Scientist: The target is an antitoxin SocA-like Panacea domain-containing protein from Kocuria sp. SM24M-10, and the binder is a nanobody.

Target sequence: MATAHDVAAYILAGNGPMTAMKLQKLCYYSQAFSLAWFNEPVFNNRIEAWTNGPVVRDLWLSHKGQFNVSEISEGKPEALSNRERGIIDAVLEAMGGLTGKQLSDRTHSEGPWAKNYDGDDAFPNGEITHEELAHYYRQVANA

Starting design: EVQLVESGGGLVQAGGSLRLSCVASGITFKSGFTAWYRQPPGNERDWVATIFGKLTNYADSVKGRFTVSRDNAKNTLYLQMNSLEPEDTATYYCWDFNNSIWGQGTLVTVSS

Here is the predicted structure of the unmutated complex.
């Protein structure tokens, strides 16, 4: 099983440094679409609803305090399967031109974040589950 | 201004084939997240096929019979439907995630 650090490292290797907010959202959407369209997670790391959108908590611990991130040394891009790389590549092609702010704003209008966000003072932060991601992004047609 | 327009629907006998098209205007299809859905009469919309980047996936009911593709030069998404069955009768919609928009739909009727 790959980890969110592997996804982050893959993104950075192919696209160079970016803001931590952007990196986090690209990892989030990679997971969301893997669950929605292949019913399989890329990683099992916990995703939480924070003020600026969904955050992979374990990944945040590796870059906290950094505005721009150039590498995630724990990550091993080679741990990703061809399907997982294809999903990440598609997310980058569709959304990689957006800023971290634009991606964050998009997540604020989507159910997984909105349902689980408990306010800035919440502890622990609300978890965004695999089931919620798969359901929301697969069933957009039924909304 | 921004819209998706499906075409290619019609009446076809069971075992036949149709190719649906979805042309985008006002935007350029990104090589991202576009999908086909269908709505059988009296039922909810069901996912049919997705194309994103180089990847495709299909609902189990259409695997091996339907093929989704995209022609970026023509700004067009296609659904090739082969070996059609009466249960494929539905209005078919294309959907674009990046712009959160639907087309108007094209009706496919498969007679036995």
């Amino acid at each position: 099983m790959a980890t969110a650090h592997d996804v982050a490292a893959y993104i950075l290797a192919g696209n160079g440094p970016m803001t931590a907010m952007k990196l986090q959202k690209l990892c989030y959407y990679s997971q969301a679409f893997s669950l929605a369209w292949f019913n399989e997670p890329v990683f099992n790391n916990r995703i939480e609803a924070w003020t600026n959108g969904p955050v992979v908590r374990d990944l945040w611990l590796s870059h906290k305090g950094q505005f721009n991130v150039s590498e995630i040394s724990e990550g091993k891009p080679e741990a990703l399967s061809n399907r997982e790389r294809g999903i990440i590549d598609a997310v980058l092609e569709a959304m990689g031109g957006l800023t971290g702010k634009q991606l964050s704003d998009r997540t604020h209008s989507e159910g997984p974040w909105a349902k689980n966000y408990d306010g800035d003072d919440a502890f622990p932060n609300g978890e965004i589950t695999h089931e919620e991601l798969a359901h929301y992004y697969r069933q957009v047609a039924n909304a | 201004e921004v819209q998706l327009v499906e075409s290619g629907g019609g009446l076809v006998q069971a075992g036949g084939s149709l190719r649906l098209s979805c042309v985008a205007s006002g935007i350029t299809f990104k090589s991202g997240f576009t999908a086909w859905y269908r709505q059988p009469p009296g039922n909810e919309r069901d996912w049919v096929a997705t194309i994103f980047g180089k990847l495709t996936n299909y609902a189990d009911s259409v695997k091996g019979r339907f093929t989704v593709s995209r022609d970026n030069a023509k700004n067009t998404l296609y659904l090739q439907m082969n070996s059609l069955e009466p249960e494929d009768t539905a209005t078919y919609y294309c959907w674009d995630f990046n712009n959160s928009i639907w087309g108007q739909g094209t009706l496919v009727t498969v007679s036995s």

How does it sit?

Colleague: It lies against a mostly helical surface. Its CDR2 loop meets target W37, F38, I87 and A90, while CDR3 reaches target F33, M95, R106 and V140. CDR1 covers the area around target E93 and A94, and the framework touches target W37 and A141. Numbering is sequential along each chain, with no antibody scheme. Nothing here is assayed; every structure and effect on binding is a model's prediction.

Scientist: The first mutant is K30S/F33I/F97W/N98F. Binder K30 has no stable partner, and binder F33 touches target F33, A90, V91 and A94. Binder F97 meets target F33, M95, R106 and Y137, and both it and N98 make backbone hydrogen bonds to target R106. What happens?

Colleague: Predicted affinity increases, and this becomes the baseline for further edits. In a shifted pose, W97 meets target F33, M95, R106 and V140, and F98 lies against target L98 and R106, with both backbone bonds preserved. I33 keeps target F33, S30 grazes target E93 and A94, and binder R70 gains a salt bridge to target E93. The larger CDR3 rings may bury more surface, but no edit can be credited alone.

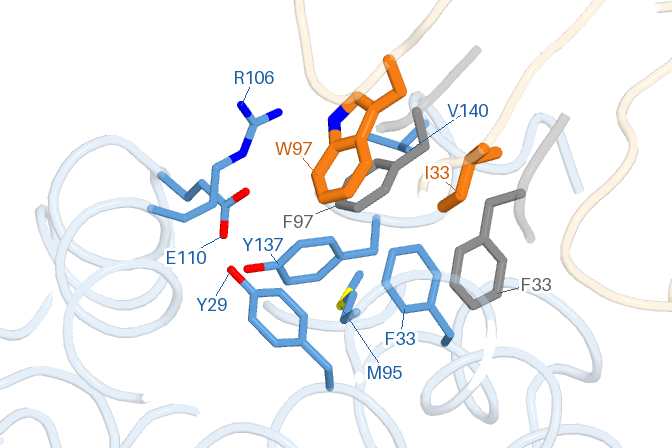
Binder edits F97W and F33I, with old side chains in gray, new ones in orange, and target residues including F33, M95, R106 and V140 in blue. Dashes in these pictures mark polar contacts in a single prediction; the description keeps to bonds found in a majority of the models.

Scientist: Binder F52 now sits among target F33, W37, A90, V91 and A94. What does F52S do?

Colleague: It is predicted to be severely damaging, so F52 stays. The model cannot place this mutant reliably. A small, polar serine probably leaves that hydrophobic patch unfilled.

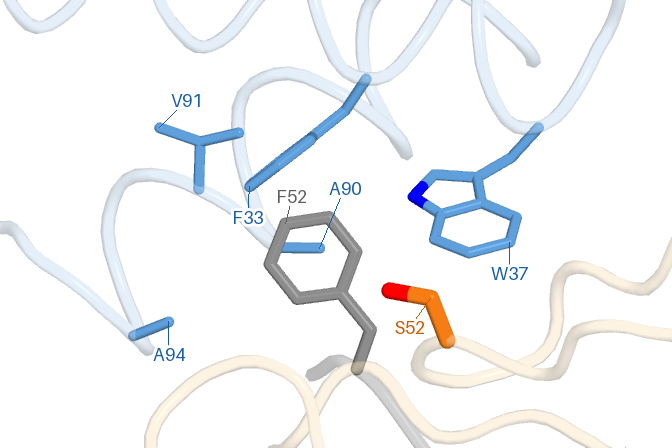
Binder edit F52S with target F33, W37, A90, V91 and A94.

Scientist: What about G32Y/T50M? Binder G32 just brushes target A94, and T50 rests on target W37.

Colleague: The pair is predicted to be harmless but brings no gain, so the baseline stands. The pose moves, M50 reaches target W37 and F38, and Y32 finds no lasting partner. Binder I33 gains contacts while R70 loses its salt bridge, so gains and losses may cancel.

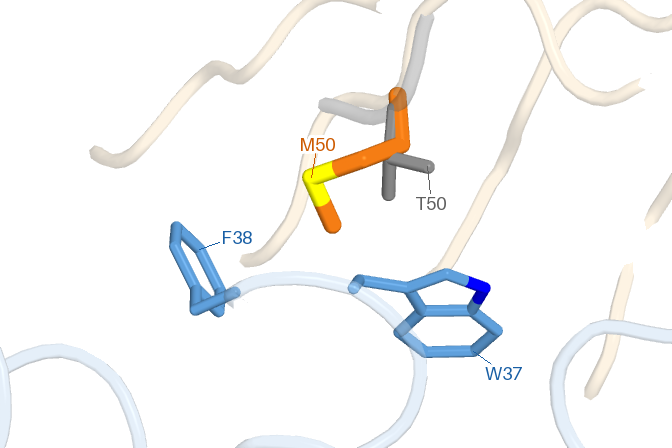
Binder edit T50M with target W37 and F38, the old binder laid onto the new pose.

Scientist: In S31H/N99D, binder S31 starts with a light touch on target E93 and A94, and N99 with no regular contact. How does that fare?

Colleague: Computed binding goes up, and both edits are kept. H31 touches the same residues just as lightly, and D99 still has no partner. Elsewhere, binder N57 gains a hydrogen bond to the backbone of target A141, and W97 reaches target Q139. Contacts at the edited positions don't explain the gain.

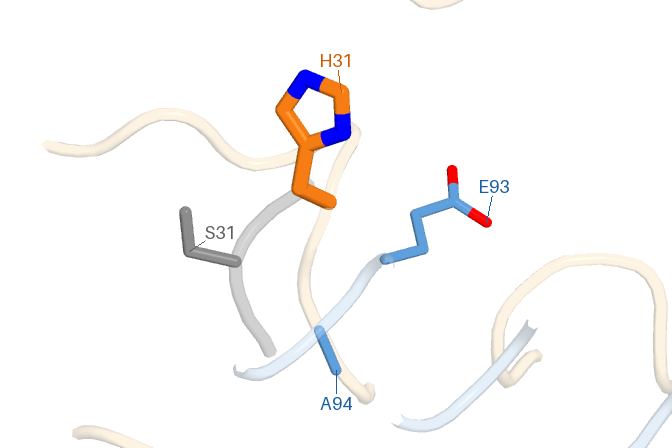
Binder edit S31H with target E93 and A94.

Scientist: Take T50I/F52Y/G53S/T56D. Binder T50 contacts target W37, and F52 contacts target F33, W37, I87, A90, V91 and V140. G53 skims target A90 and E93, and T56 skims target W37.

Colleague: That mutant is less likely to bind, by the model, and is dropped. The pose shifts, with I50 on target F33 and W37. Y52 picks up target F38 but loses target W37, V91 and V140, while S53 and D56 make only glancing contacts. The framework also loses packing against target N142 and A143. The added hydroxyl may suit the nonpolar patch poorly, though the other edits could be responsible.

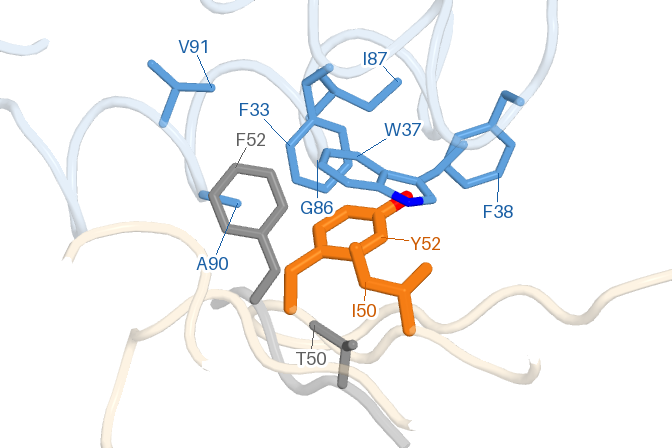
Binder edits F52Y and T50I with target residues including F33, W37, F38, I87 and A90.

Scientist: And F52M alone, replacing the ring in that same patch around target F33 and W37?

Colleague: It is predicted to be tolerated, with no clear advantage, so the baseline keeps F52. M52 holds target F33, W37, A90 and V91, though not I87 or V140. Methionine's long, flexible, nonpolar chain can plausibly fill much of the ring's space.

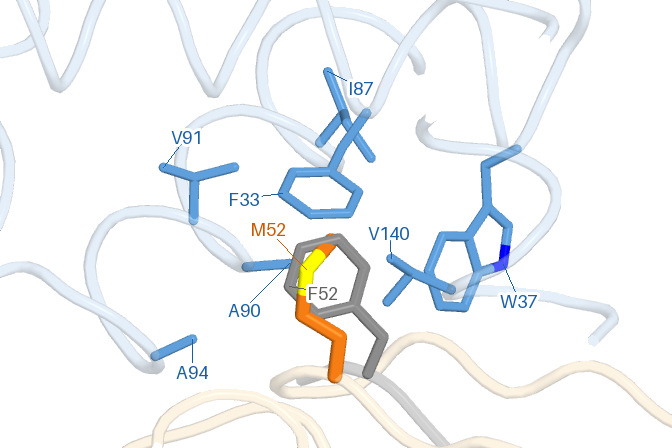
Binder edit F52M with target F33, W37, I87, A90, V91, A94 and V140.

Scientist: How does F52I compare, starting from the same phenylalanine contacts?

Colleague: Predicted affinity decreases, and F52 remains. I52 touches the same target residues as methionine does, but binder Y37 and W47 lose packing at the target's C-terminal end. Shape may matter here, since isoleucine is shorter and branches near the backbone.

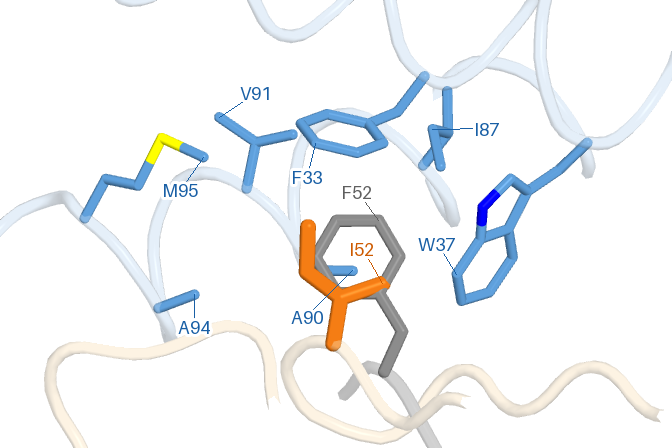
Binder edit F52I with target residues including F33, W37, A90 and V91.

Scientist: Binder N57 lies against target W37 and hydrogen-bonds to the backbone of target A141. What comes of N57K?

Colleague: The edit is predicted to be helpful and joins the baseline. K57 hydrogen-bonds to the backbone of target W37 and lies against target W37 and A141. Lysine's length probably lets its carbon chain pack while its amine reaches a backbone carbonyl.

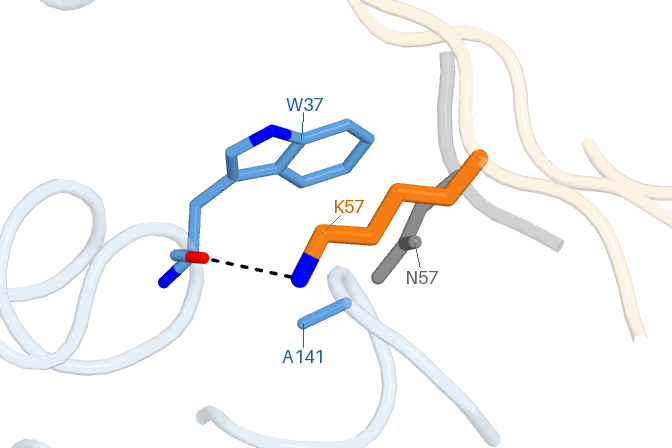
Binder edit N57K with target W37 and A141.

Scientist: G53S/K57V replaces that lysine, along with the binder glycine that grazes target A90 and E93. What is the result?

Colleague: Computed binding goes down sharply, and neither edit is kept. In an altered pose, S53 meets target A90 and hydrogen-bonds to target E93. V57 touches target W37 and F38, but its side chain cannot make lysine's hydrogen bond. Losing that bond may be costly, or serine may crowd the helix; the pair doesn't separate the two.

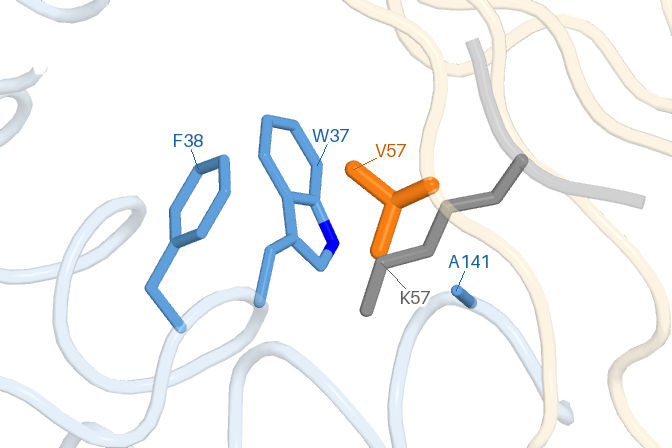
Binder edit K57V with target W37, F38 and A141.

Scientist: Binder F98 rests against target M95, L98 and R106, with a backbone hydrogen bond to that arginine. What about F98D?

Colleague: It is predicted to be very harmful, so F98 stays. D98 forms a salt bridge with target R106, but the ring's packing and the backbone bond disappear. A charge pair that competes with water probably cannot repay those losses.

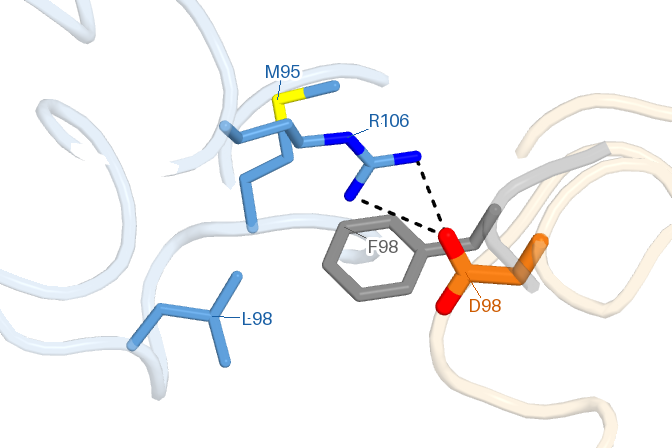
Binder edit F98D with target M95, L98 and R106.

Scientist: Consider F52L/G53L/L55D/F98Y. Binder F52 occupies its hydrophobic patch, and G53 brushes target A90 and E93. L55 covers target W37, F38 and I87, and F98 covers target M95, L98 and R106.

Colleague: By the model, this mutant is far less likely to bind, and the baseline is unchanged. No dependable pose emerges, so there are no new contacts to read. Aspartate on a hydrophobic surface and bulk in place of glycine are both plausible causes, but neither is isolated.

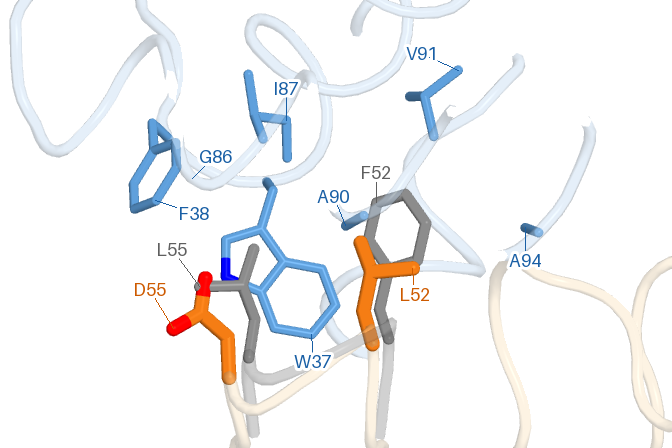
Binder edits F52L and L55D with target residues including W37, F38, I87 and A90, the mutant laid onto the earlier design's pose.

Scientist: Binder G32 has only a faint contact with target A94. What does G32S do?

Colleague: It is predicted to be advantageous and is carried forward. S32 touches target A94 just as faintly. Binder T50, however, gains packing with target V140 and a hydrogen bond to its backbone, while W97 loses its packing with target R106. The benefit may be indirect, through how the loop sits.

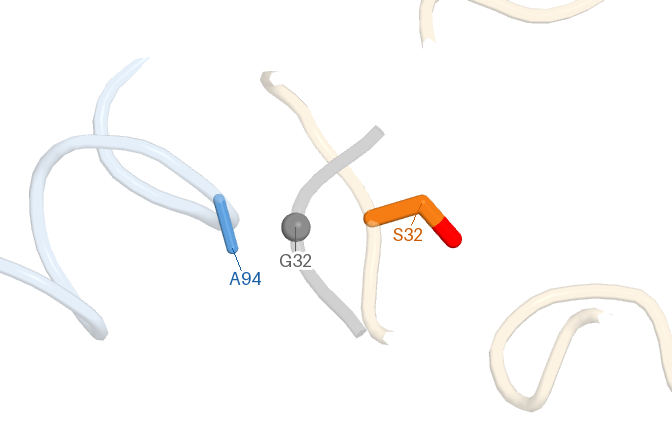
Binder edit G32S with target A94.

Scientist: Next is S30Y/F52M/G53M/T56L. Binder S30 now contacts target E93, and F52 contacts target F33, W37, A90 and V91. G53 lightly touches target A90 and E93, as T56 does target W37.

Colleague: Predicted affinity decreases steeply, so the mutant is set aside. The model settles on no trustworthy placement. Since F52M alone is tolerated in an earlier baseline, suspicion falls on the other edits or the combination. Methionine at binder position 53 may lack room beside the helix.

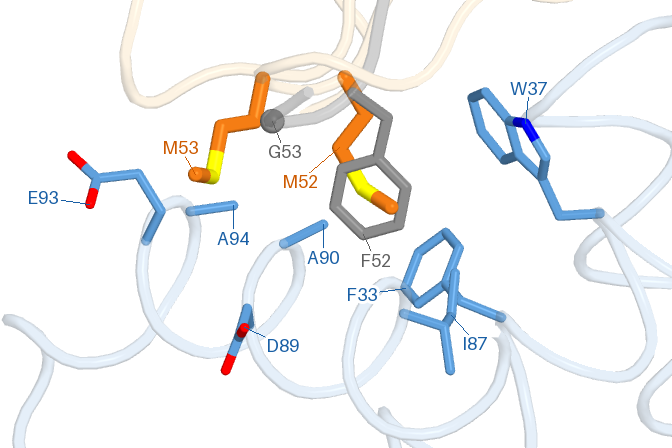
Binder edits F52M and G53M with target residues including F33, W37, A90 and E93.

Scientist: What about T34L? Binder T34 has no consistent contact with the target.

Colleague: Computed binding goes down, and T34 is retained. L34 has no target partner either, and binder W97 regains its packing with target R106. The contacts don't account for the loss.

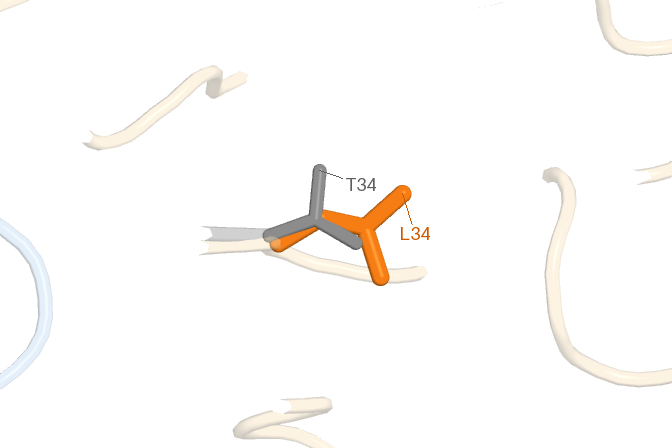
Binder edit T34L, with no target residue close enough to be drawn.

Scientist: What does F52I do in the present baseline, where the ring meets target F33, W37, A90 and V91?

Colleague: It is again predicted to be harmful and is not adopted. I52 keeps only target W37 and A90, and binder K57 loses target A141. That fits the idea that a short, branched side chain fills this patch poorly.

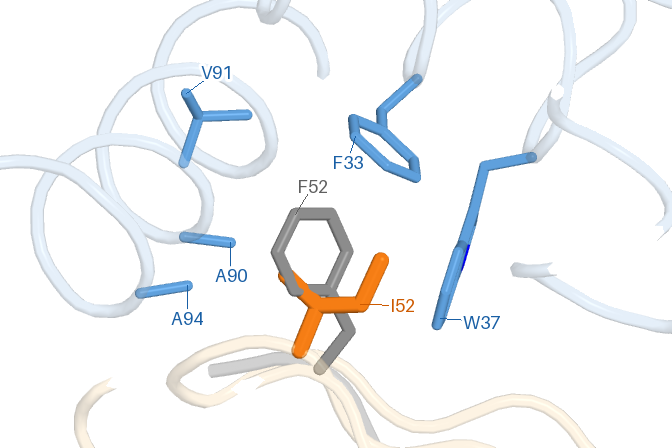
Binder edit F52I with target F33, W37, A90, V91 and A94.

Scientist: Binder F29 makes no lasting contact with the target. How does F29V fare?

Colleague: This mutant is more likely to bind, by the model, and becomes the baseline. V29 has no target partner either, and binder K57 loses its contact with target A141, so the interface offers no explanation. A change in the shape of CDR1 is one possibility.

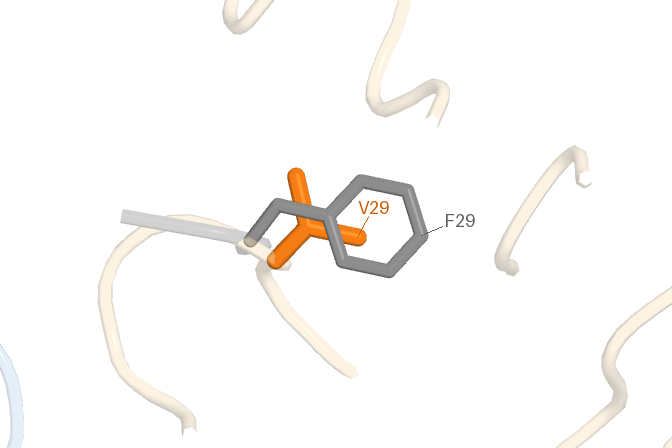
Binder edit F29V, with no target residue near enough to be drawn.

Scientist: Binder L55 now lies against target W37 and I87. What happens with L55F?

Colleague: Predicted affinity decreases, so L55 stays. F55 keeps both partners and adds target F38 and G86. But binder T50 gives up its packing and hydrogen bond with target V140 for a bond to the backbone of target A141, and binder Y37 loses packing with target A143. The bigger ring may gain local contact at the expense of the fit elsewhere.

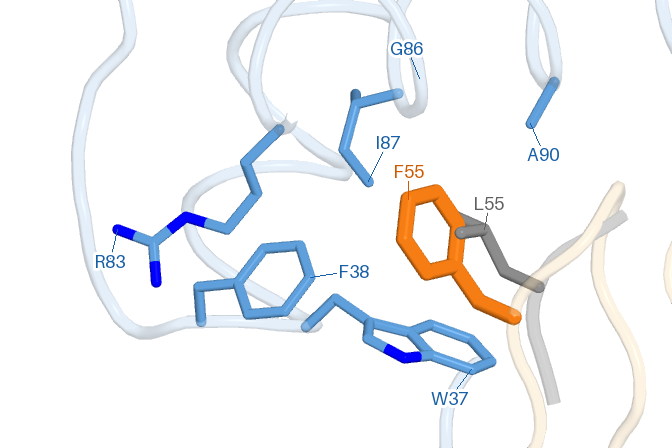
Binder edit L55F with target W37, F38, R83, G86, I87 and A90.

Scientist: Which design is best overall?

Colleague: The one carrying F29V/K30S/S31H/G32S/F33I/N57K/F97W/N98F/N99D. Its predicted binding is far better than the starting design's, and the model is confident of its interface.

Final design: EVQLVESGGGLVQAGGSLRLSCVASGITVSHSITAWYRQPPGNERDWVATIFGKLTKYADSVKGRFTVSRDNAKNTLYLQMNSLEPEDTATYYCWDWFDSIWGQGTLVTVSS

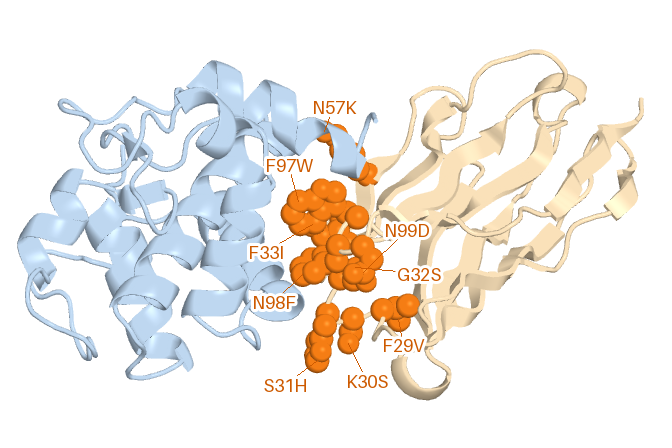
The whole final complex, with the target in pale blue, the binder in pale orange, and side chains that differ from the start as orange spheres.

Scientist: So what does this target want from a binder?

Colleague: The predictions favor well-fitted hydrophobic side chains. Binder position 52 needs to fill the patch at target F33, W37, A90 and V91, which phenylalanine or methionine can do. Beside it, they favor leucine at 55 against target W37 and I87, and lysine at 57 to reach the backbone of target W37. In CDR3 they favor aromatic rings, with W97 against target F33, M95 and V140, and F98 against target A94, M95 and R106, though only position 98 is examined on its own.

Around this core, binder I33 and W95 touch target V140, and W47 meets target A141 and N142. Binder Y37 and T50 hydrogen-bond to the target's C-terminal backbone, and R70 pairs with target E93. Binder V29, S32 and T34 are also preferred, despite little or no direct contact.

The predictions argue against serine or isoleucine at 52, phenylalanine at 55, leucine at 34, and trading the ring at 98 for aspartate's salt bridge. Glycine is the cautious choice at 53, since every mutant replacing it has lower computed binding, although each carries other edits too.